Engineer: The surface this nanobody covers lies on an L,D-TPase catalytic domain-containing protein from Paracoccaceae. It is mostly strands, with exposed aromatic and aliphatic side chains alongside polar and basic ones.

The target is: MMRPVLAFALMLALCLPAPSAQANINASSPEITQLLLDKSERTLYLLNGRTAVRKYRVDLGTNPEGHKRFRGDGRTPEGLYYITHRNPNSNFFLSLGISYPNAADRAHARRQGRDPGGDIFIHGRGARVQNPPPDWTRGCAAVTDSEMAEIFDLVRPGTPIFIKP

The starting nanobody is: QWQLVESGGGLVQAGGSLRLSCTASGFTINKGVMGWYRQTAGNEREWVALIFPPGFTIYADSVKGRFTISRDNAKNTVYLQMNSLKPEDTAVYYCTAEFLVIRGRVSEEYWGQGTPVTVSS

Analyst: Every structure and binding effect here is a computed estimate that only experiments could confirm. Numbering is sequential along each chain, without an antibody scheme. Swapped residues belong to the binder, their contacts to the target. Each mutant is built from and compared with the reference, the best design so far.

Engineer: What does Phe52His + Phe56Ser + Arg105Gln do?

Analyst: In CDR2, Phe52 touches target Gln34, Leu80 and Pro160, and Phe56 touches Gln34 and Leu47. In CDR3, Arg105 meets His85 and hydrogen-bonds to Thr84's backbone. Predicted affinity decreases sharply. No reliable pose emerges, possibly because polar replacements cover those hydrophobic residues poorly.

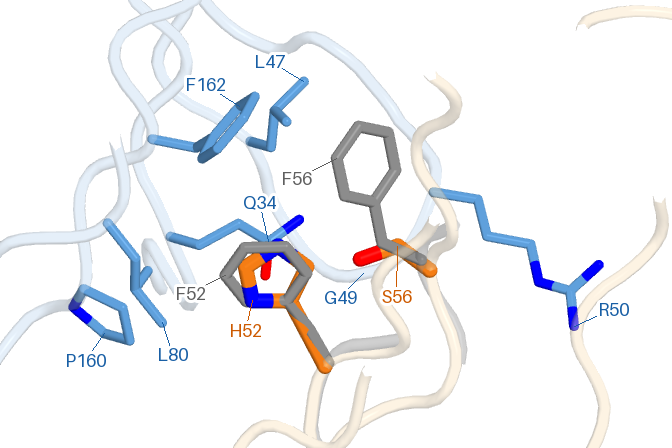
Phe52His + Phe56Ser overlaid on the reference pose near Gln34, Leu47 and Leu80, with old side chains gray, new ones orange and target residues blue. Here and below, any dashes link polar atoms that lie close in one sampled model; only those that persist from model to model count as bonds in the text.

Engineer: And Pro54Gly + Glu98Phe + Leu100Arg?

Analyst: Pro54 in CDR2 contacts target Thr33 and Gly49. In CDR3, Glu98 contacts Leu80 and Tyr82, and Leu100 contacts Tyr82 and Gly158. The modelled interface deteriorates. Gly54 only grazes Gly49 and Arg50, while Phe98 and Arg100 both lose Tyr82, so thinner packing may be responsible.

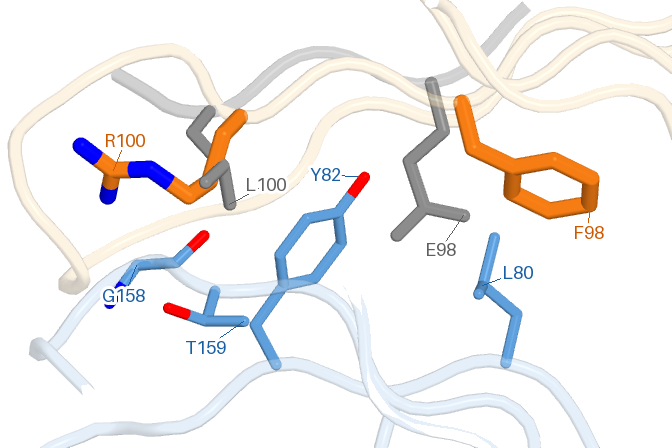
Glu98Phe + Leu100Arg near target Leu80, Tyr82 and Gly158.

Engineer: What about Ser107Ala, where CDR3 rests against target Tyr82?

Analyst: Predicted affinity increases, and this becomes the reference. Alanine keeps the contact, and its methyl group probably suits the ring better than a hydroxyl does.

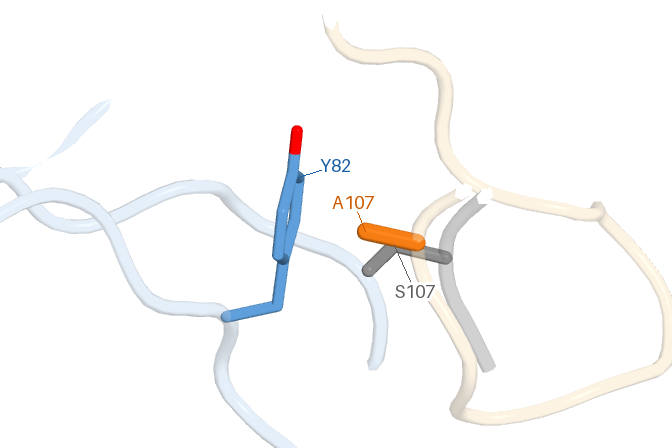
Ser107Ala beside target Tyr82.

Engineer: Leu50Gly + Ile58Glu?

Analyst: Both CDR2 residues lie against target Phe162, and Ile58 also reaches Leu36. The mutant is predicted to bind far worse. Its placement is uncertain; removing one side chain and charging the other plausibly spoils a hydrophobic patch.

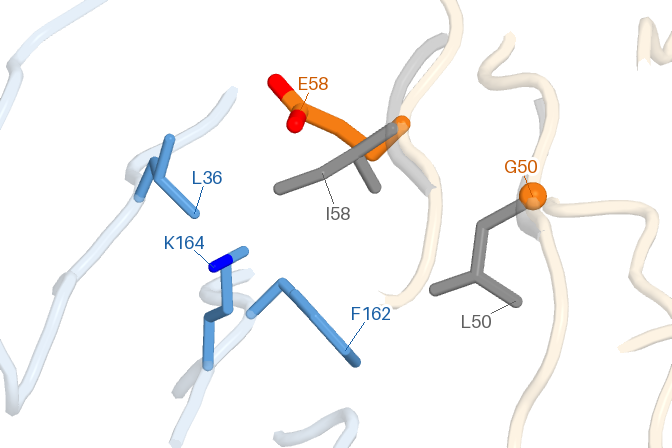
Leu50Gly + Ile58Glu overlaid on the reference pose near target Leu36 and Phe162.

Engineer: How does Phe52Asn + Ile58Leu fare?

Analyst: Phe52 covers target Gln34, Leu80 and Pro160, and Ile58 covers Leu36 and Phe162. The modelled interface deteriorates severely, leaving no dependable pose. Losing the ring seems the likelier cause, though altered branching at 58 could contribute.

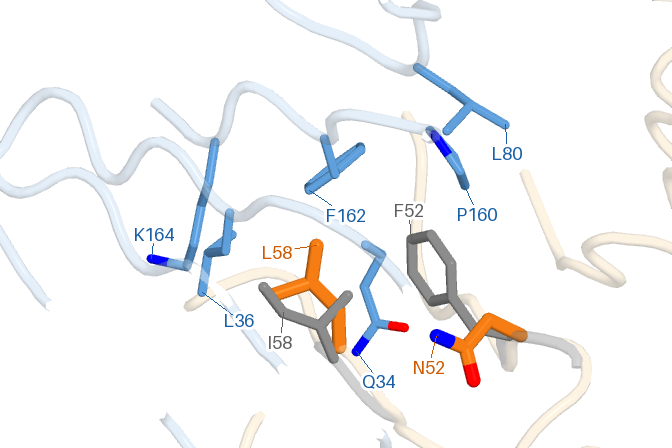
Phe52Asn + Ile58Leu overlaid on the reference pose near target Gln34, Leu36 and Phe162.

Engineer: And Leu50Phe alone, at the contact with target Phe162?

Analyst: Predicted affinity decreases greatly. The binder has no convincing placement, perhaps because a rigid ring fits badly in leucine's space.

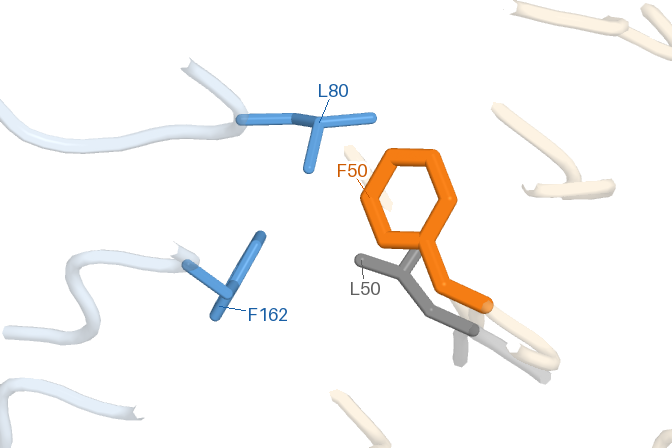
Leu50Phe near target Leu80 and Phe162.

Engineer: Leu100Tyr + Arg105Thr + Ala107Phe?

Analyst: Leu100 touches target Tyr82 and Gly158, Ala107 touches Tyr82, and Arg105 now has no stable partner. This is predicted to bind much worse. The pose is unresolved; two added rings might crowd Tyr82.

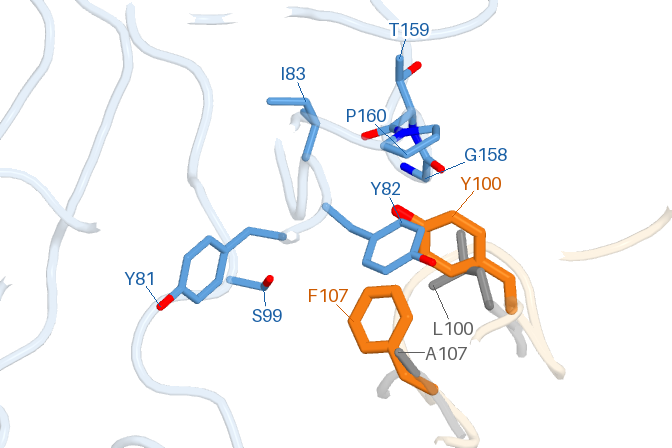
Leu100Tyr + Ala107Phe overlaid on the reference pose near target Tyr82 and Gly158.

Engineer: What happens with Pro54Gly + Phe56Leu?

Analyst: Pro54 sits against target Thr33 and Gly49, and Phe56 against Gln34 and Leu47. Predicted affinity decreases. Glycine merely brushes Gly49 and Arg50, and leucine keeps only Gln34, suggesting the smaller residues cover too little.

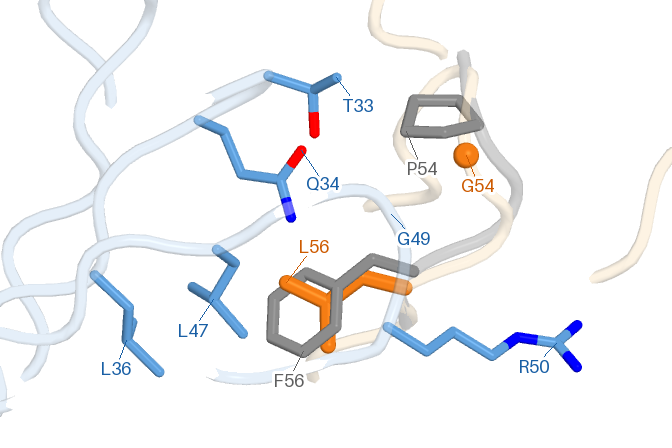
Pro54Gly + Phe56Leu near target Thr33, Gln34 and Leu47.

Engineer: And Pro54Gln + Glu109Gln?

Analyst: Pro54 again starts on target Thr33 and Gly49, while Glu109 in CDR3 has no lasting contact. The modelled interface improves, and both swaps join the reference. Gln54 touches Thr33, and Gln109 remains unengaged. These contacts neither explain the gain nor identify which swap matters.

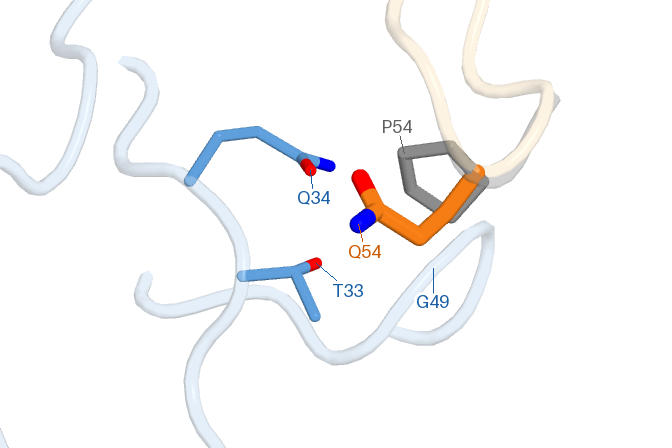
Pro54Gln near target Thr33, Gln34 and Gly49.

Engineer: Gly32Ala + Phe56Leu?

Analyst: Gly32 in CDR1 has no regular partner; Phe56 meets target Gln34 and Leu47. The mutant is predicted to bind worse. Ala32 adds no contact and Leu56 loses Leu47, perhaps for lack of reach.

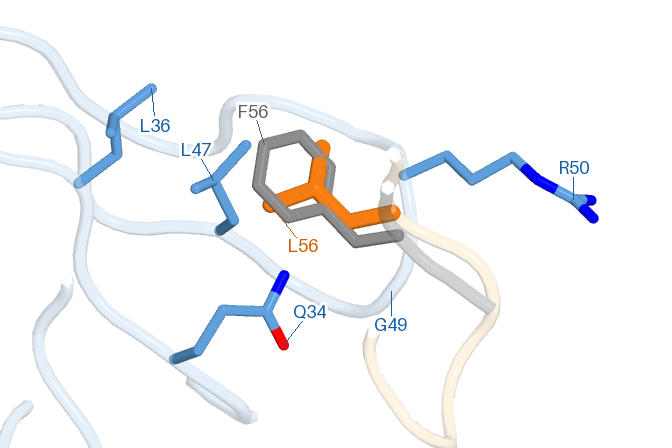
Phe56Leu near target Gln34 and Leu47.

Engineer: What about Phe56Leu + Val106Thr?

Analyst: Phe56 has those same partners, and Val106 in CDR3 has no consistent one. Predicted affinity decreases. Thr106 gains nothing, yet Leu56 retains both contacts. The recurring losses suggest the broad ring matters, although Phe56Leu never appears alone.

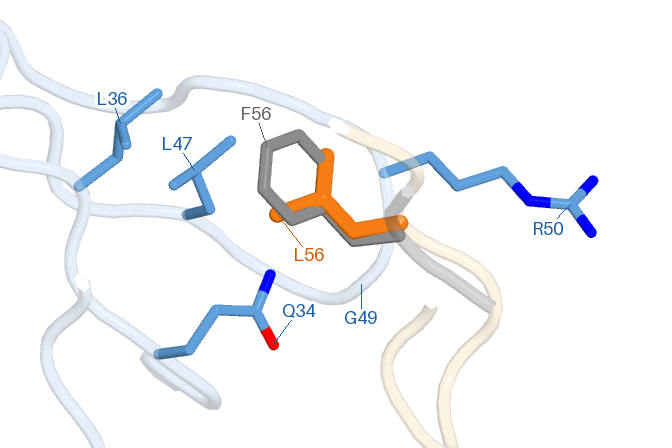
Phe56Leu beside target Gln34, Leu36 and Leu47.

Engineer: Val33Thr + Phe52Leu + Gly104Asp?

Analyst: Val33 in CDR1 touches target Leu80, Phe52 touches Gln34, Leu80 and Pro160, and Gly104 in CDR3 skims Gly158. The modelled interface deteriorates. Thr33 and Leu52 keep those partners, Thr33 adds a hydrogen bond to Tyr82, and Asp104 disengages. The pose shifts: binder Glu44 trades its salt bridge from Arg69 to Arg111, and binder Leu50 leaves Phe162 for Leu80. That rearrangement may cost more than the new bonds repay.

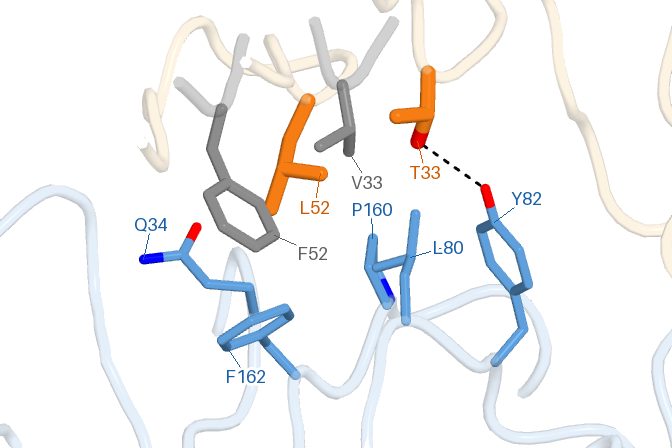
Val33Thr + Phe52Leu near target Gln34, Leu80 and Tyr82.

Engineer: And Leu100Arg alone, where leucine meets target Tyr82 and Gly158?

Analyst: Predicted affinity decreases. Arginine keeps both contacts and hydrogen-bonds to Gly158's backbone, which may not offset the cost of stripping water from its charge.

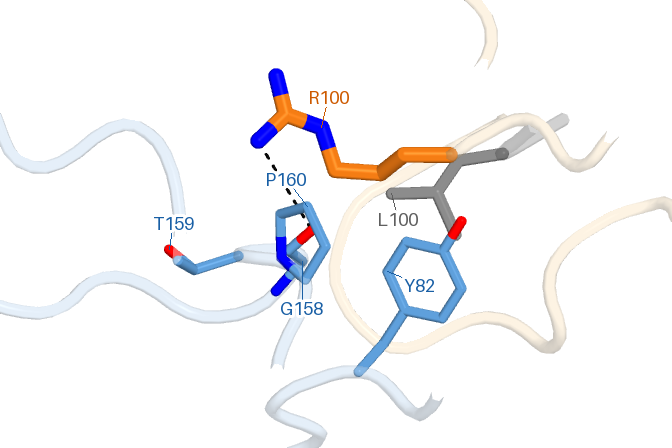
Leu100Arg near target Tyr82 and Gly158.

Engineer: Val33Tyr + Ile58Lys + Ala107Ile?

Analyst: Val33 contacts target Leu80, Ile58 contacts Leu36, Phe162 and Lys164, and Ala107 contacts Tyr82. This is predicted to bind far worse, without a trustworthy pose. Extra bulk and a positive charge beside Lys164 are both plausible causes.

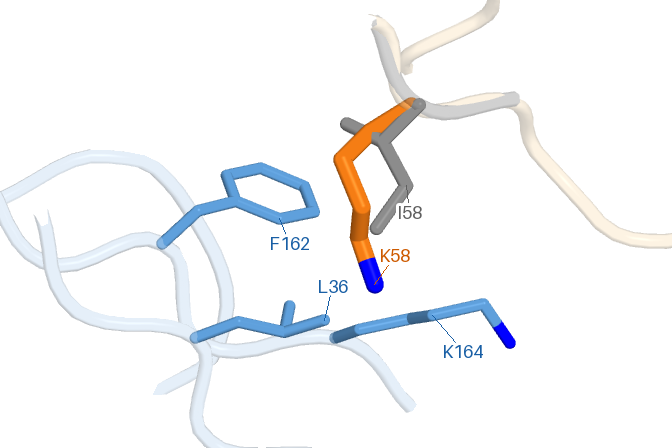
Ile58Lys overlaid on the reference pose near target Leu36, Phe162 and Lys164.

Engineer: How about Leu50Tyr, replacing the leucine on target Phe162?

Analyst: The modelled interface deteriorates. Tyrosine touches Leu80 as well as Phe162, but as with phenylalanine, a ring is probably an awkward shape here.

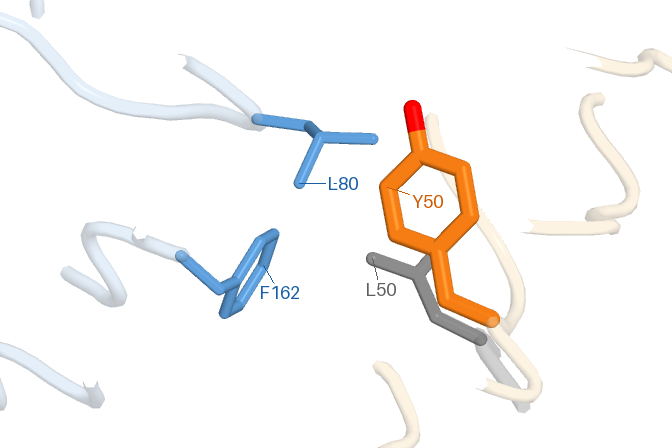
Leu50Tyr near target Leu80 and Phe162.

Engineer: And Glu98Phe + Leu100Arg + Val106Thr?

Analyst: Glu98 touches target Leu80 and Tyr82, Leu100 touches Tyr82 and Gly158, and Val106 lacks a stable contact. Predicted affinity increases greatly, making this the reference. Phe98 spans Leu80, Tyr81 and Tyr82, Arg100 meets Gly158, and Thr106 reaches Tyr82. Elsewhere in the binder, Leu50 gains Leu80, Phe52 loses Leu80 and Pro160, and Asp61 loses its salt bridge to Lys164.

Fuller packing around the tyrosines may explain the gain, but no single swap earns the credit. Glu98Phe + Leu100Arg also appears in a losing mutant, with Pro54Gly on the starting design, so context seems to matter.

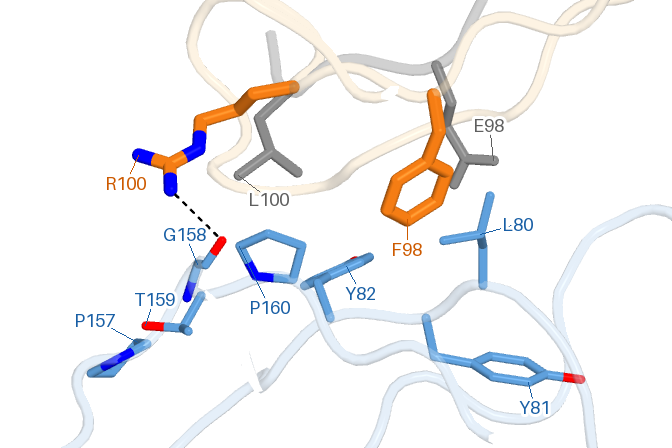
Glu98Phe + Leu100Arg near target Leu80, Tyr81, Tyr82 and Gly158.

Engineer: What does Arg105Gly do, with the arginine now just brushing target Tyr82?

Analyst: Predicted affinity is essentially unchanged, so the reference stays. Gly105 has no persistent contact, and binder Arg100 loses Gly158, suggesting neither interaction contributes much.

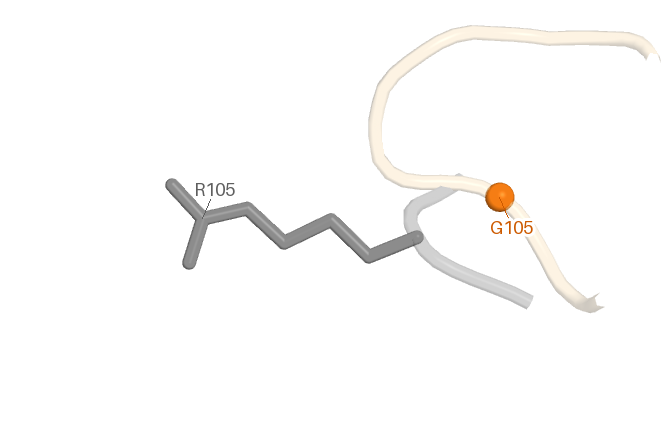
Arg105Gly, with no target residue close enough to draw.

Engineer: Which design comes out best overall?

Analyst: The one carrying Pro54Gln + Glu98Phe + Leu100Arg + Val106Thr + Ser107Ala + Glu109Gln. It is predicted to bind far better than the start, with a confidently modelled interface.

Its sequence is: QWQLVESGGGLVQAGGSLRLSCTASGFTINKGVMGWYRQTAGNEREWVALIFPQGFTIYADSVKGRFTISRDNAKNTVYLQMNSLKPEDTAVYYCTAFFRVIRGRTAEQYWGQGTPVTVSS

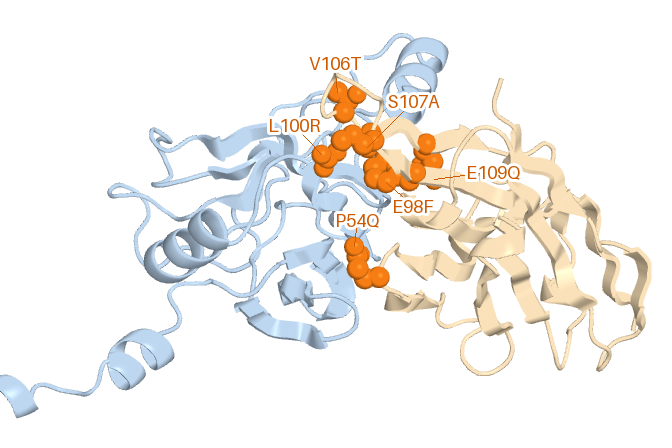
The whole final complex, target pale blue and binder pale orange, with side chains that differ from the start as orange spheres.

Engineer: So what does this target want from a binder?

Analyst: The predictions favor closely fitted, largely hydrophobic coverage of its strands. Over target Leu80, Tyr81 and Tyr82, they favor binder Phe98 in combination with Arg100 and Thr106, a small alanine at 107, and Val33 retained. Over target Leu36 and Phe162, they favor aliphatic Leu50 and Ile58, alongside framework Trp47. Near target Gln34 and Leu47, they favor keeping the rings of Phe52 and Phe56. The best model also has a salt bridge from binder Glu44 to target Arg69 and a hydrogen bond from binder Gly55's backbone to target Arg50.

They disfavor rings at binder position 50 and Leu100Arg alone. With less certainty, since those swaps come in groups, they disfavor charge at 58, glycine at 50 or 54, smaller residues at 52 or 56, and bulk at 107. An added contact or hydrogen bond does not by itself mean higher predicted affinity.